The surface that the binder covers is made of strands, helices and loops, and carries a mix of charged, polar and hydrophobic side chains. It belongs to a bacterial protein of the nuclear transport factor 2 family, or possibly to one domain of that protein.

Target sequence: MQEDELLEHLRSLEMELHRFETRADPKRLAQLLPPDFVEFSRSGRRYSLCDVLAEFSAPGAVLERIHSERFELAEVGDGVALLTYLSAHEDAAGAHYRWSLRSSMWLKVGSGWQMRFHQGTPEDGGEIA

Starting binder, 63 residues: VDWLDPFGGPFSEAFRRRIAEVRRRHPDDPLVNNLRYYAALDRRLAAGDDDVDAILDDMFDLI

The predicted pose of the binder on its target:
Amino acid sequence: MQEDELLEHLRSLEMELHRFETRADPKRLAQLLPPDFVEFSRSGRRYSLCDVLAEFSAPGAVLERIHSERFELAEVGDGVALLTYLSAHEDAAGAHYRWSLRSSMWLKVGSGWQMRFHQGTPEDGGEIA
Amino acid sequence: VDWLDPFGGPFSEAFRRRIAEVRRRHPDDPLVNNLRYYAALDRRLAAGDDDVDAILDDMFDLI
């Protein structure tokens, strides 16, 4: 797969994980997130797959949209890709807030890909509050 | 008028005080007006996690 094709593929999987329908679907989450998944959150906490599943199963997540942009891909090993981007929450008026720098390590597993690691970092000086 | 907690009935006095504090510190954050955020916050507070700024930073913002 050419690098531009891989970028588009992993971007689409990342954006799928931002959708409410995906976050409400534990079977799909388990296909995209391996049992040893780890996230370092914006607040500097460590979350396991079980922690993420618990957070996504809480009622009410439907009302928040995730905006994402400026995806970049680096293949750092055979079947190992680092995906970086900017994300924000989008309110009902379409304004973006809670900007974050994001990094994800994607691993090729069989015929698919799984996100082994994710980190979010607050972006200093977000443009919209 | 008290809000009904979708997970267990009316919010407690202690919880209402904590919500008022969160709203004062983050008046422009749309998440602090989301009733479902308050239910998740109440669950974390009941479990002994009282760092509301960390909870607000992480709530619905994982992945």
């Amino acid at each position: 797969m050419q690098e531009d094709e891989l970028l588009e593929h992993l971007r689409s999987l990342e954006m799928e994980l931002h959708r409410f329908e995906t976050r409400a679907d534990p079977k799909r989450l388990a296909q995209l997130l391996p049992p040893d998944f780890v996230e370092f959150s914006r607040s500097g906490r460590r979350y396991s797959l079980c922690d993420v599943l618990a957070e996504f199963s809480a009622p009410g997540a439907v009302l928040e949209r995730i905006h994402s942009e400026r995806f970049e891909l680096a293949e750092v090993g055979d079947g190992v890709a680092l995906l970086t981007y900017l994300s924000a929450h989008e309110d009902a008026a379409g304004a973006h807030y809670r900007w974050s720098l994001r990094s994800s390590m994607w691993l090729k597993v069989g015929s698919g890909w799984q996100m082994r690691f994710h980190q979010g970092t607050p972006e200093d000086g977000g443009e919209i509050a | 008028v008290d809000w009904l907690d979708p997970f267990g009935g009316p919010f407690s006095e202690a919880f209402r005080r904590r919500i008022a504090e969160v709203r004062r510190r983050h008046p422009d954050d749309p998440l602090v007006n989301n009733l479902r955020y308050y239910a998740a916050l109440d669950r974390r507070l009941a479990a002994g996690d009282d760092d509301v700024d960390a909870i607000l930073d992480d709530m619905f913002d994982l992945i």

Every structure and every effect on binding here is computed, not measured. Each variant makes substitutions in the baseline, the best binder so far, and is compared with it. The first baseline is the starting binder, which the model cannot place on the target with confidence.

M59E + L62I: keep or toss, binding-wise?

Prediction: Toss; binding is expected to worsen. In the binder's C-terminal loop, a hydrophobic methionine becomes an acid and a leucine becomes its β-branched isomer. Neither design has a dependable pose, so contacts cannot explain the decline.

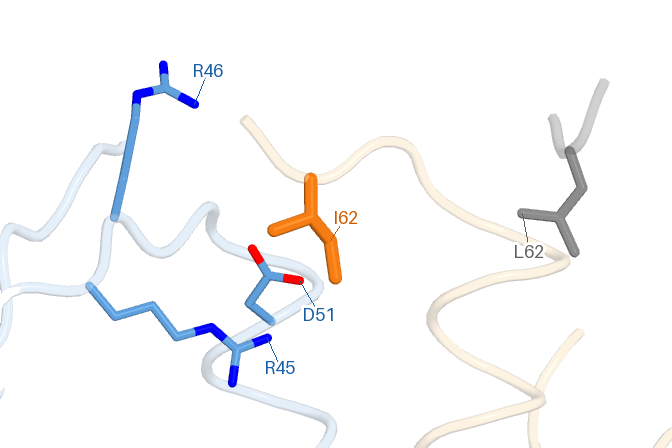
L62I near target R45, R46 and D51, with the old binder laid onto the new pose, the old side chain in gray, the new one in orange and target residues in blue. Here and below, any dashes link polar atoms that lie close in one sampled model; the description keeps to bonds found in a majority of the models.

How would binding to the target shift if the binder took on D29E + D51E?

Prediction: It would likely weaken. Both loop residues keep their negative charge and grow by a methylene. The placement stays uncertain, so the cause is unknown.

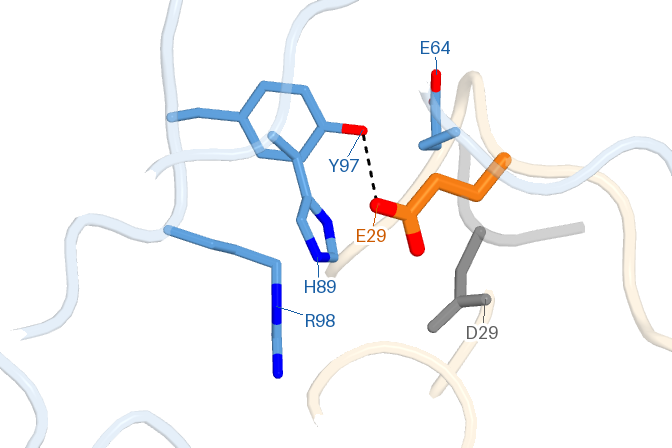
D29E with target E64, H89, Y97 and R98, the old binder laid onto the new pose.

Could you assess whether D29K + D58F makes this a better or a worse binder?

Prediction: A worse binder in the model. The variant reverses a loop charge and trades an acid in helix 3 for an aromatic ring. With no reliable pose, there are no contacts to interpret.

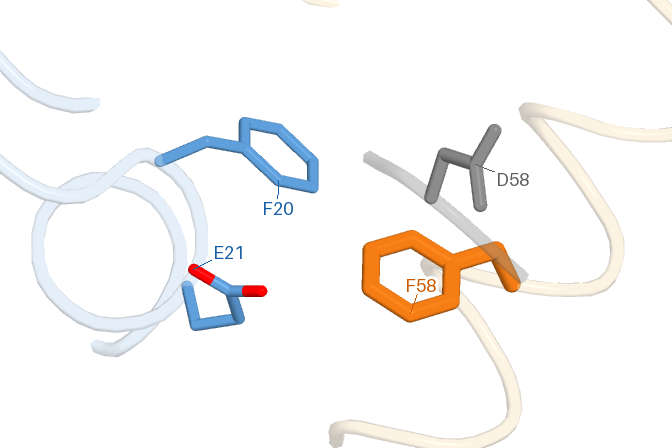
D58F with target F20 and E21, the old binder laid onto the new pose.

Would dropping R43L + L62Y from the panel mean missing a better binder?

Prediction: No, drop it; computed binding declines. Helix 2 loses a positive charge and the C-terminal loop gains a bulky phenol, but the binder still finds no convincing position.

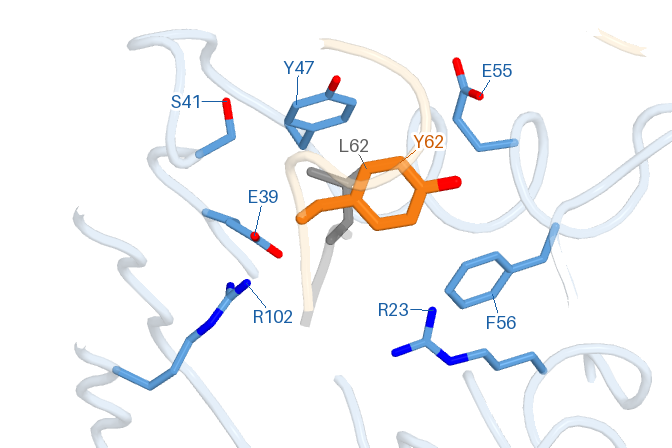
L62Y among target R23, E39, S41, Y47, E55, F56 and R102.

Is there any binding benefit from F7M + D61A?

Prediction: None; the pair is a predicted liability. It removes an aromatic ring from a loop near the N-terminus and a carboxylate from the C-terminal loop. Again the pose is too uncertain to say which loss matters.

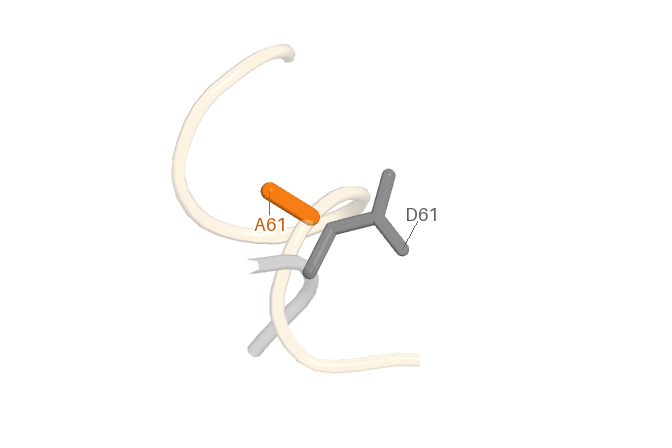
D61A, the old binder laid onto the new pose, with no target residue close enough to draw.

I63R: keep or toss?

Prediction: Toss; modelled binding worsens. The binder's terminal residue changes from hydrophobic to long and positively charged. Made alone, the substitution suggests that isoleucine suits this position better, though no trustworthy pose shows why. The starting binder remains the baseline.

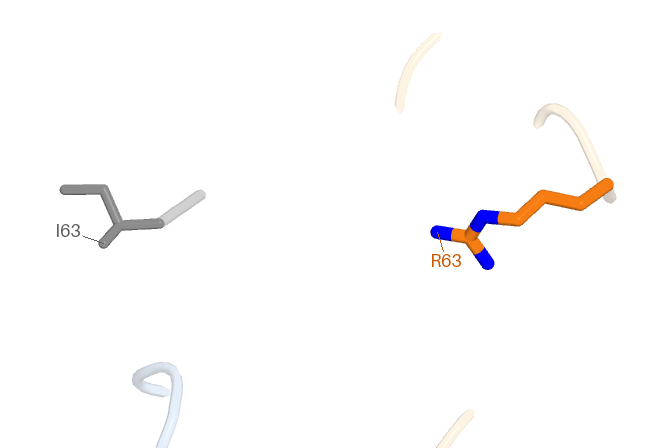
I63R, the old binder laid onto the new pose, with no target residue within drawing range.

How would binding shift with L56Y?

Prediction: It would probably strengthen, and the variant becomes the baseline. The binder now settles into a credible pose, in which Y56 in helix 3 hydrogen-bonds to target R98 through its backbone. Leucine has the same backbone atoms, so the bond alone does not explain the gain. The larger ring may help seat this end of the helix against the target.

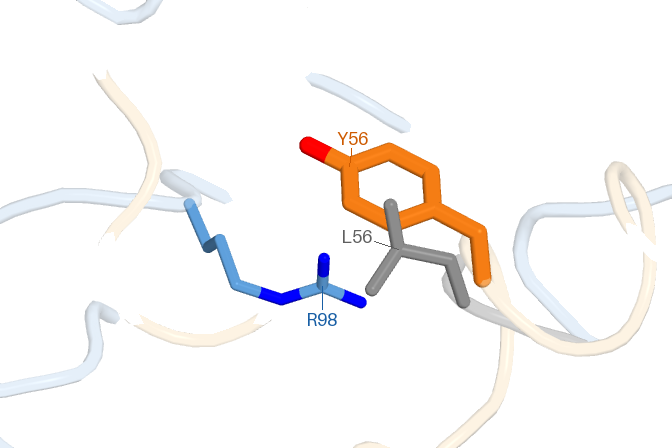
L56Y beside target R98.

Does D57L + F60G turn the baseline into a better or a worse binder?

Prediction: A better binder by computation, and both substitutions carry forward. In helix 3, L57 keeps the aspartate's backbone hydrogen bonds to target R42 and R98 and its packing on target S43, and adds packing on R42. Leucine plausibly suits the hydrocarbon stem of that arginine.

In the following loop, binder G60 retains the phenylalanine's backbone bond to target H89, so that bond needs no ring, and glycine may let the loop turn more easily. Elsewhere, binder D29 and the backbone of M59 pick up target R98, while binder D58 shifts its packing from target S41 to S43. The credit cannot be divided between the substitutions.

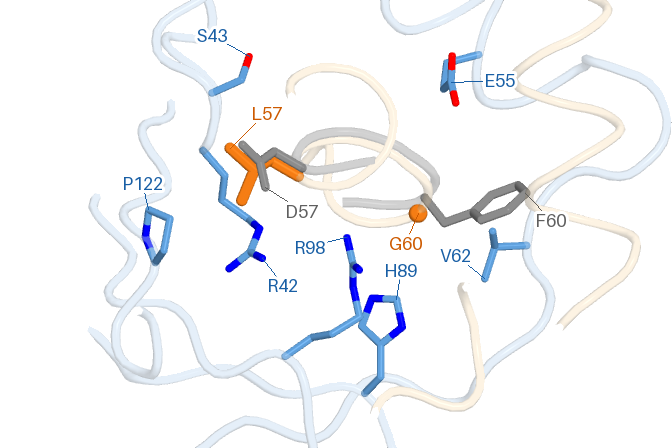
D57L + F60G with target R42, S43, E55, V62, H89, R98 and P122.

I'm tempted to drop R36G + M59V. Would that mean missing a better binder?

Prediction: Yes, keep it; it is expected to bind better and becomes the baseline. Binder R36 in helix 2 rests against G60 and V62 in a target loop, which glycine only grazes. Binder V59 gives up the methionine's backbone bond to target R98 and instead lies against target V62, a good hydrophobic match.

The salt bridge from binder R43 to target E55 disappears, as does the packing of binder Y56 on target R98. The contacts therefore do not readily explain the gain, although smaller side chains may accommodate the target loop better.

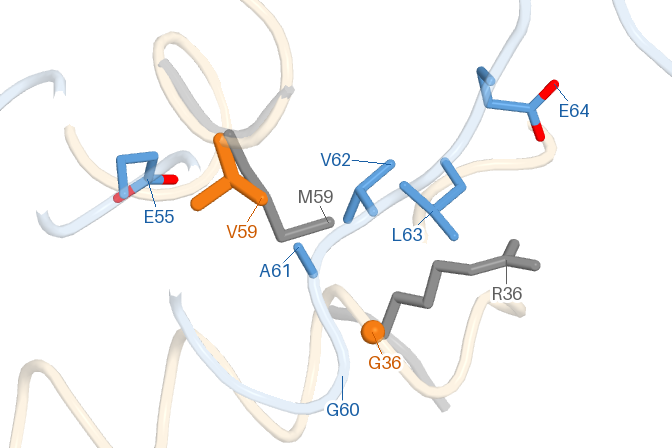
R36G + M59V with target E55, G60, A61, V62, L63 and E64.

Any binding benefit from P30K + V32L?

Prediction: Yes, a predicted benefit, and the pair joins the baseline. Both positions lie in the loop before helix 2. Binder P30 packs on target Y97; lysine preserves that packing and also reaches target D91, forming a salt bridge. Its long stem and charged tip suit an aromatic ring with an acid nearby.

Position 32 makes no lasting target contact as valine or leucine, and binder I63 loses a backbone bond to target R23. The salt bridge is the likeliest source of the gain, but it is not tested alone.

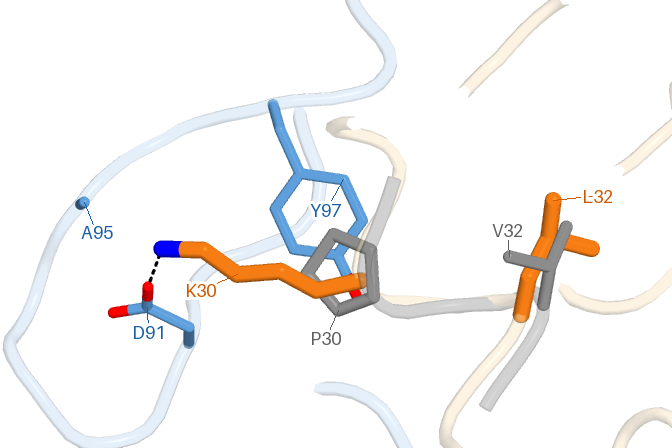
P30K + V32L with target D91, A95 and Y97.

K30P + L57D: keep or toss, binding-wise?

Prediction: Toss; computed binding worsens. Both positions return to their starting residues. Proline still touches target D91 and Y97 but cannot form the salt bridge. Binder D57 keeps the leucine's contacts with target R42 and S43 and adds a backbone bond to target R98.

Binder Y56 also gains contact with target R98 and binder I63 with target V52, while binder D61 stops packing on target H89. The additions apparently fail to make up for losing the lysine's charge, the leucine's hydrophobic surface, or both.

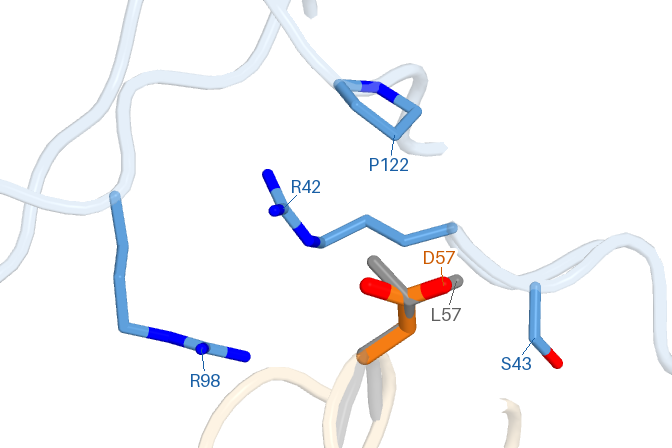
L57D with target R42, S43, R98 and P122.

How would binding shift if the binder took on A39T?

Prediction: It would likely weaken sharply. Binder A39 in helix 2 just brushes target G60, and with threonine the model no longer places the binder reliably. Threonine is larger, β-branched and less suited to a helix, so it may crowd the target loop or disturb helix 2. Even a residue with little contact can be hard to replace.

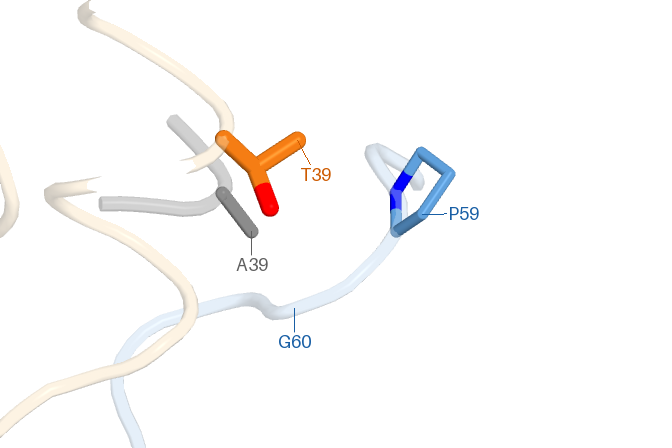
A39T beside target P59 and G60.

Could I trouble you to judge whether G36A + L57D gives a better or a worse binder?

Prediction: A far worse binder in the model. Alanine at 36 lightly touches target A61, where glycine grazes target G60 and V62. Binder D57 again keeps its contacts with target R42 and S43 and adds the backbone bond to R98. As before, binder I63 gains target V52 and binder D61 loses its packing on target H89.

The drop is larger than with K30P + L57D, which casts suspicion on the added methyl at 36 without isolating it. Earlier baselines accommodate arginine there, so lack of room is an incomplete explanation.

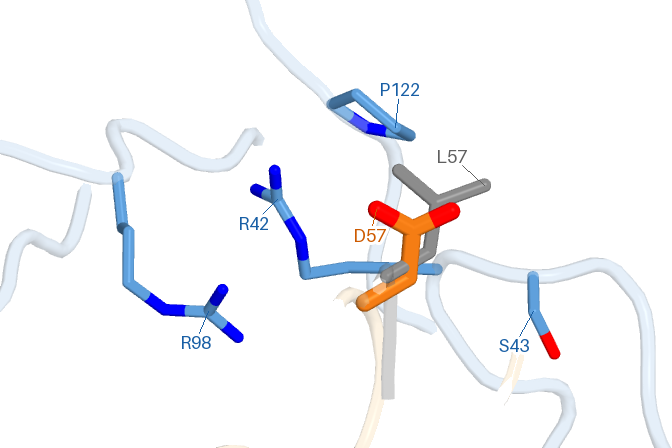
L57D shown with target R42, S43, R98 and P122.

Would leaving out K30G + D58N mean missing a better binder?

Prediction: No, drop it; predicted binding falls steeply, and the pose becomes unreliable. Glycine removes the side chain that meets target D91 and Y97. In the baseline, binder D58 hydrogen-bonds to target S41, S43 and Y47 and to the backbone of R42 and S43.

A carboxylate suits such a cluster of donors, whereas asparagine loses the charge and replaces an accepting oxygen with a donor. Proline at 30 holds a pose without the salt bridge, so D58N is a reasonable suspect, but a floppier loop at G30 could also be responsible.

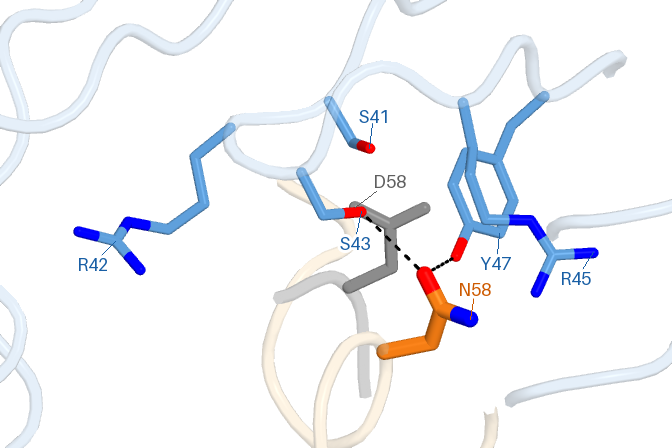
D58N with target S41, R42, S43, R45 and Y47.

Is there any binding benefit from R17A?

Prediction: No benefit, no harm; modelled binding is about the same, and the baseline stays. Position 17 in helix 1 makes no persistent target contact with either side chain. Binder D29 loses its packing on target Y97 at no evident cost.

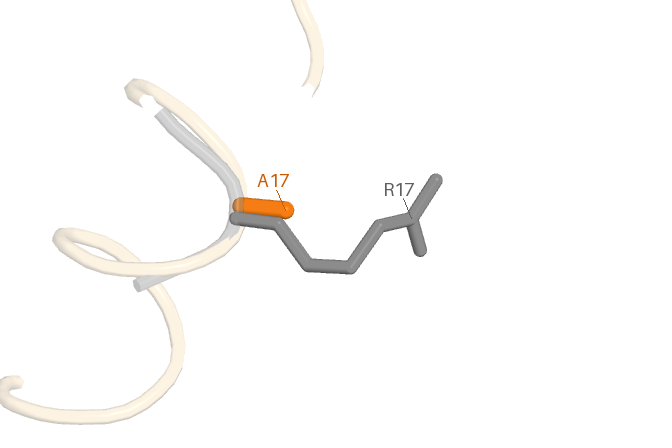
R17A, with no target residue near enough to draw.

K30T + A54Q: keep or toss?

Prediction: Toss; binding is expected to worsen greatly, and no dependable pose remains. Threonine is short and uncharged, so it cannot reproduce the salt bridge from binder K30 to target D91. Binder A54 in helix 3 sits against target R45, where the longer glutamine may not fit. Either substitution could drive the loss.

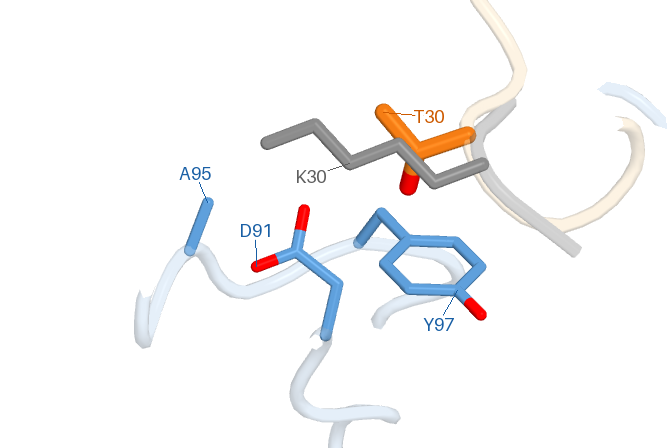
K30T with target D91, A95 and Y97.

How would binding shift with R43L + R44Q?

Prediction: It would likely weaken a great deal. In helix 2, binder R43 packs on target A58 and hydrogen-bonds to the backbone of target P59. Leucine cannot donate that bond and only skims target D51 and A54. Binder R44 forms a salt bridge with target E55 and both packs on and hydrogen-bonds to target Y47. Glutamine keeps just the packing and bonds to target D51 instead.

The binder shifts, bringing its P6 and F7 onto target P59 and A58 and its Y56 onto target R98. Binder K30 loses target D91, and binder D29 stops packing on target R98. Removing R44 ends a like-charge approach to target R45, yet the arginines together seem more valuable for holding the binder in register.

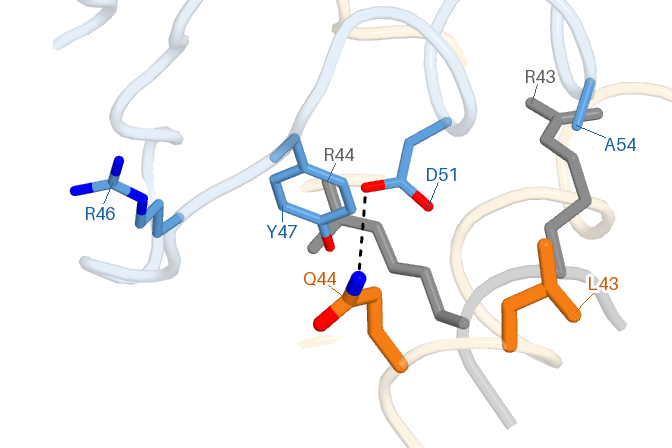
R43L + R44Q with target R46, Y47, D51 and A54, the old binder laid onto the new pose.

The best design overall is the baseline reached with P30K + V32L, which also carries R36G, L56Y, D57L, M59V and F60G. It is predicted to bind far better than the starting binder, with a confidently modelled interface.

Final binder: VDWLDPFGGPFSEAFRRRIAEVRRRHPDDKLLNNLGYYAALDRRLAAGDDDVDAIYLDVGDLI

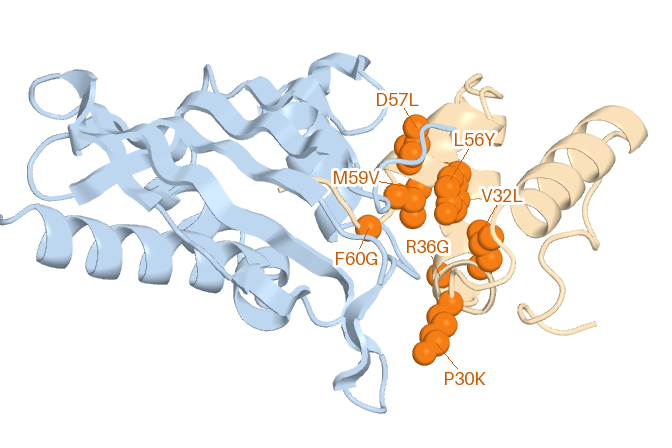
The whole final complex, with the target in pale blue, the binder in pale orange and the side chains that differ from the start as orange spheres.

Against this target, the predictions favor a binder whose third helix and C-terminal loop carry much of the interface. Hydrophobic I63 nestles among target L17, L33, F37, F56 and M115, and binder L62 lies against target E39, Y47, V52 and E55. Acids meet the target's donors and positive charges: binder D58 at target S41, S43 and Y47; D61 at target R42, R98 and R102; D49 and D51 at target R45; and D29 at target R98. Binder K30 and R44 complement target D91 and E55, R43 bonds to the target loop, and L31 packs on target V62, H89 and R98.

The predictions also favor tyrosine at binder position 56 and alanine at 39. On the evidence of paired substitutions, they favor hydrophobic residues at 57 and 59, glycine at 36 and 60, and a small residue at 54. The clearest things to avoid are threonine at 39 and arginine at 63, each unfavorable on its own. Removing the charges at 30, 43, 44 or 58, or restoring the acid at 57, also looks risky, though each is seen only alongside another substitution.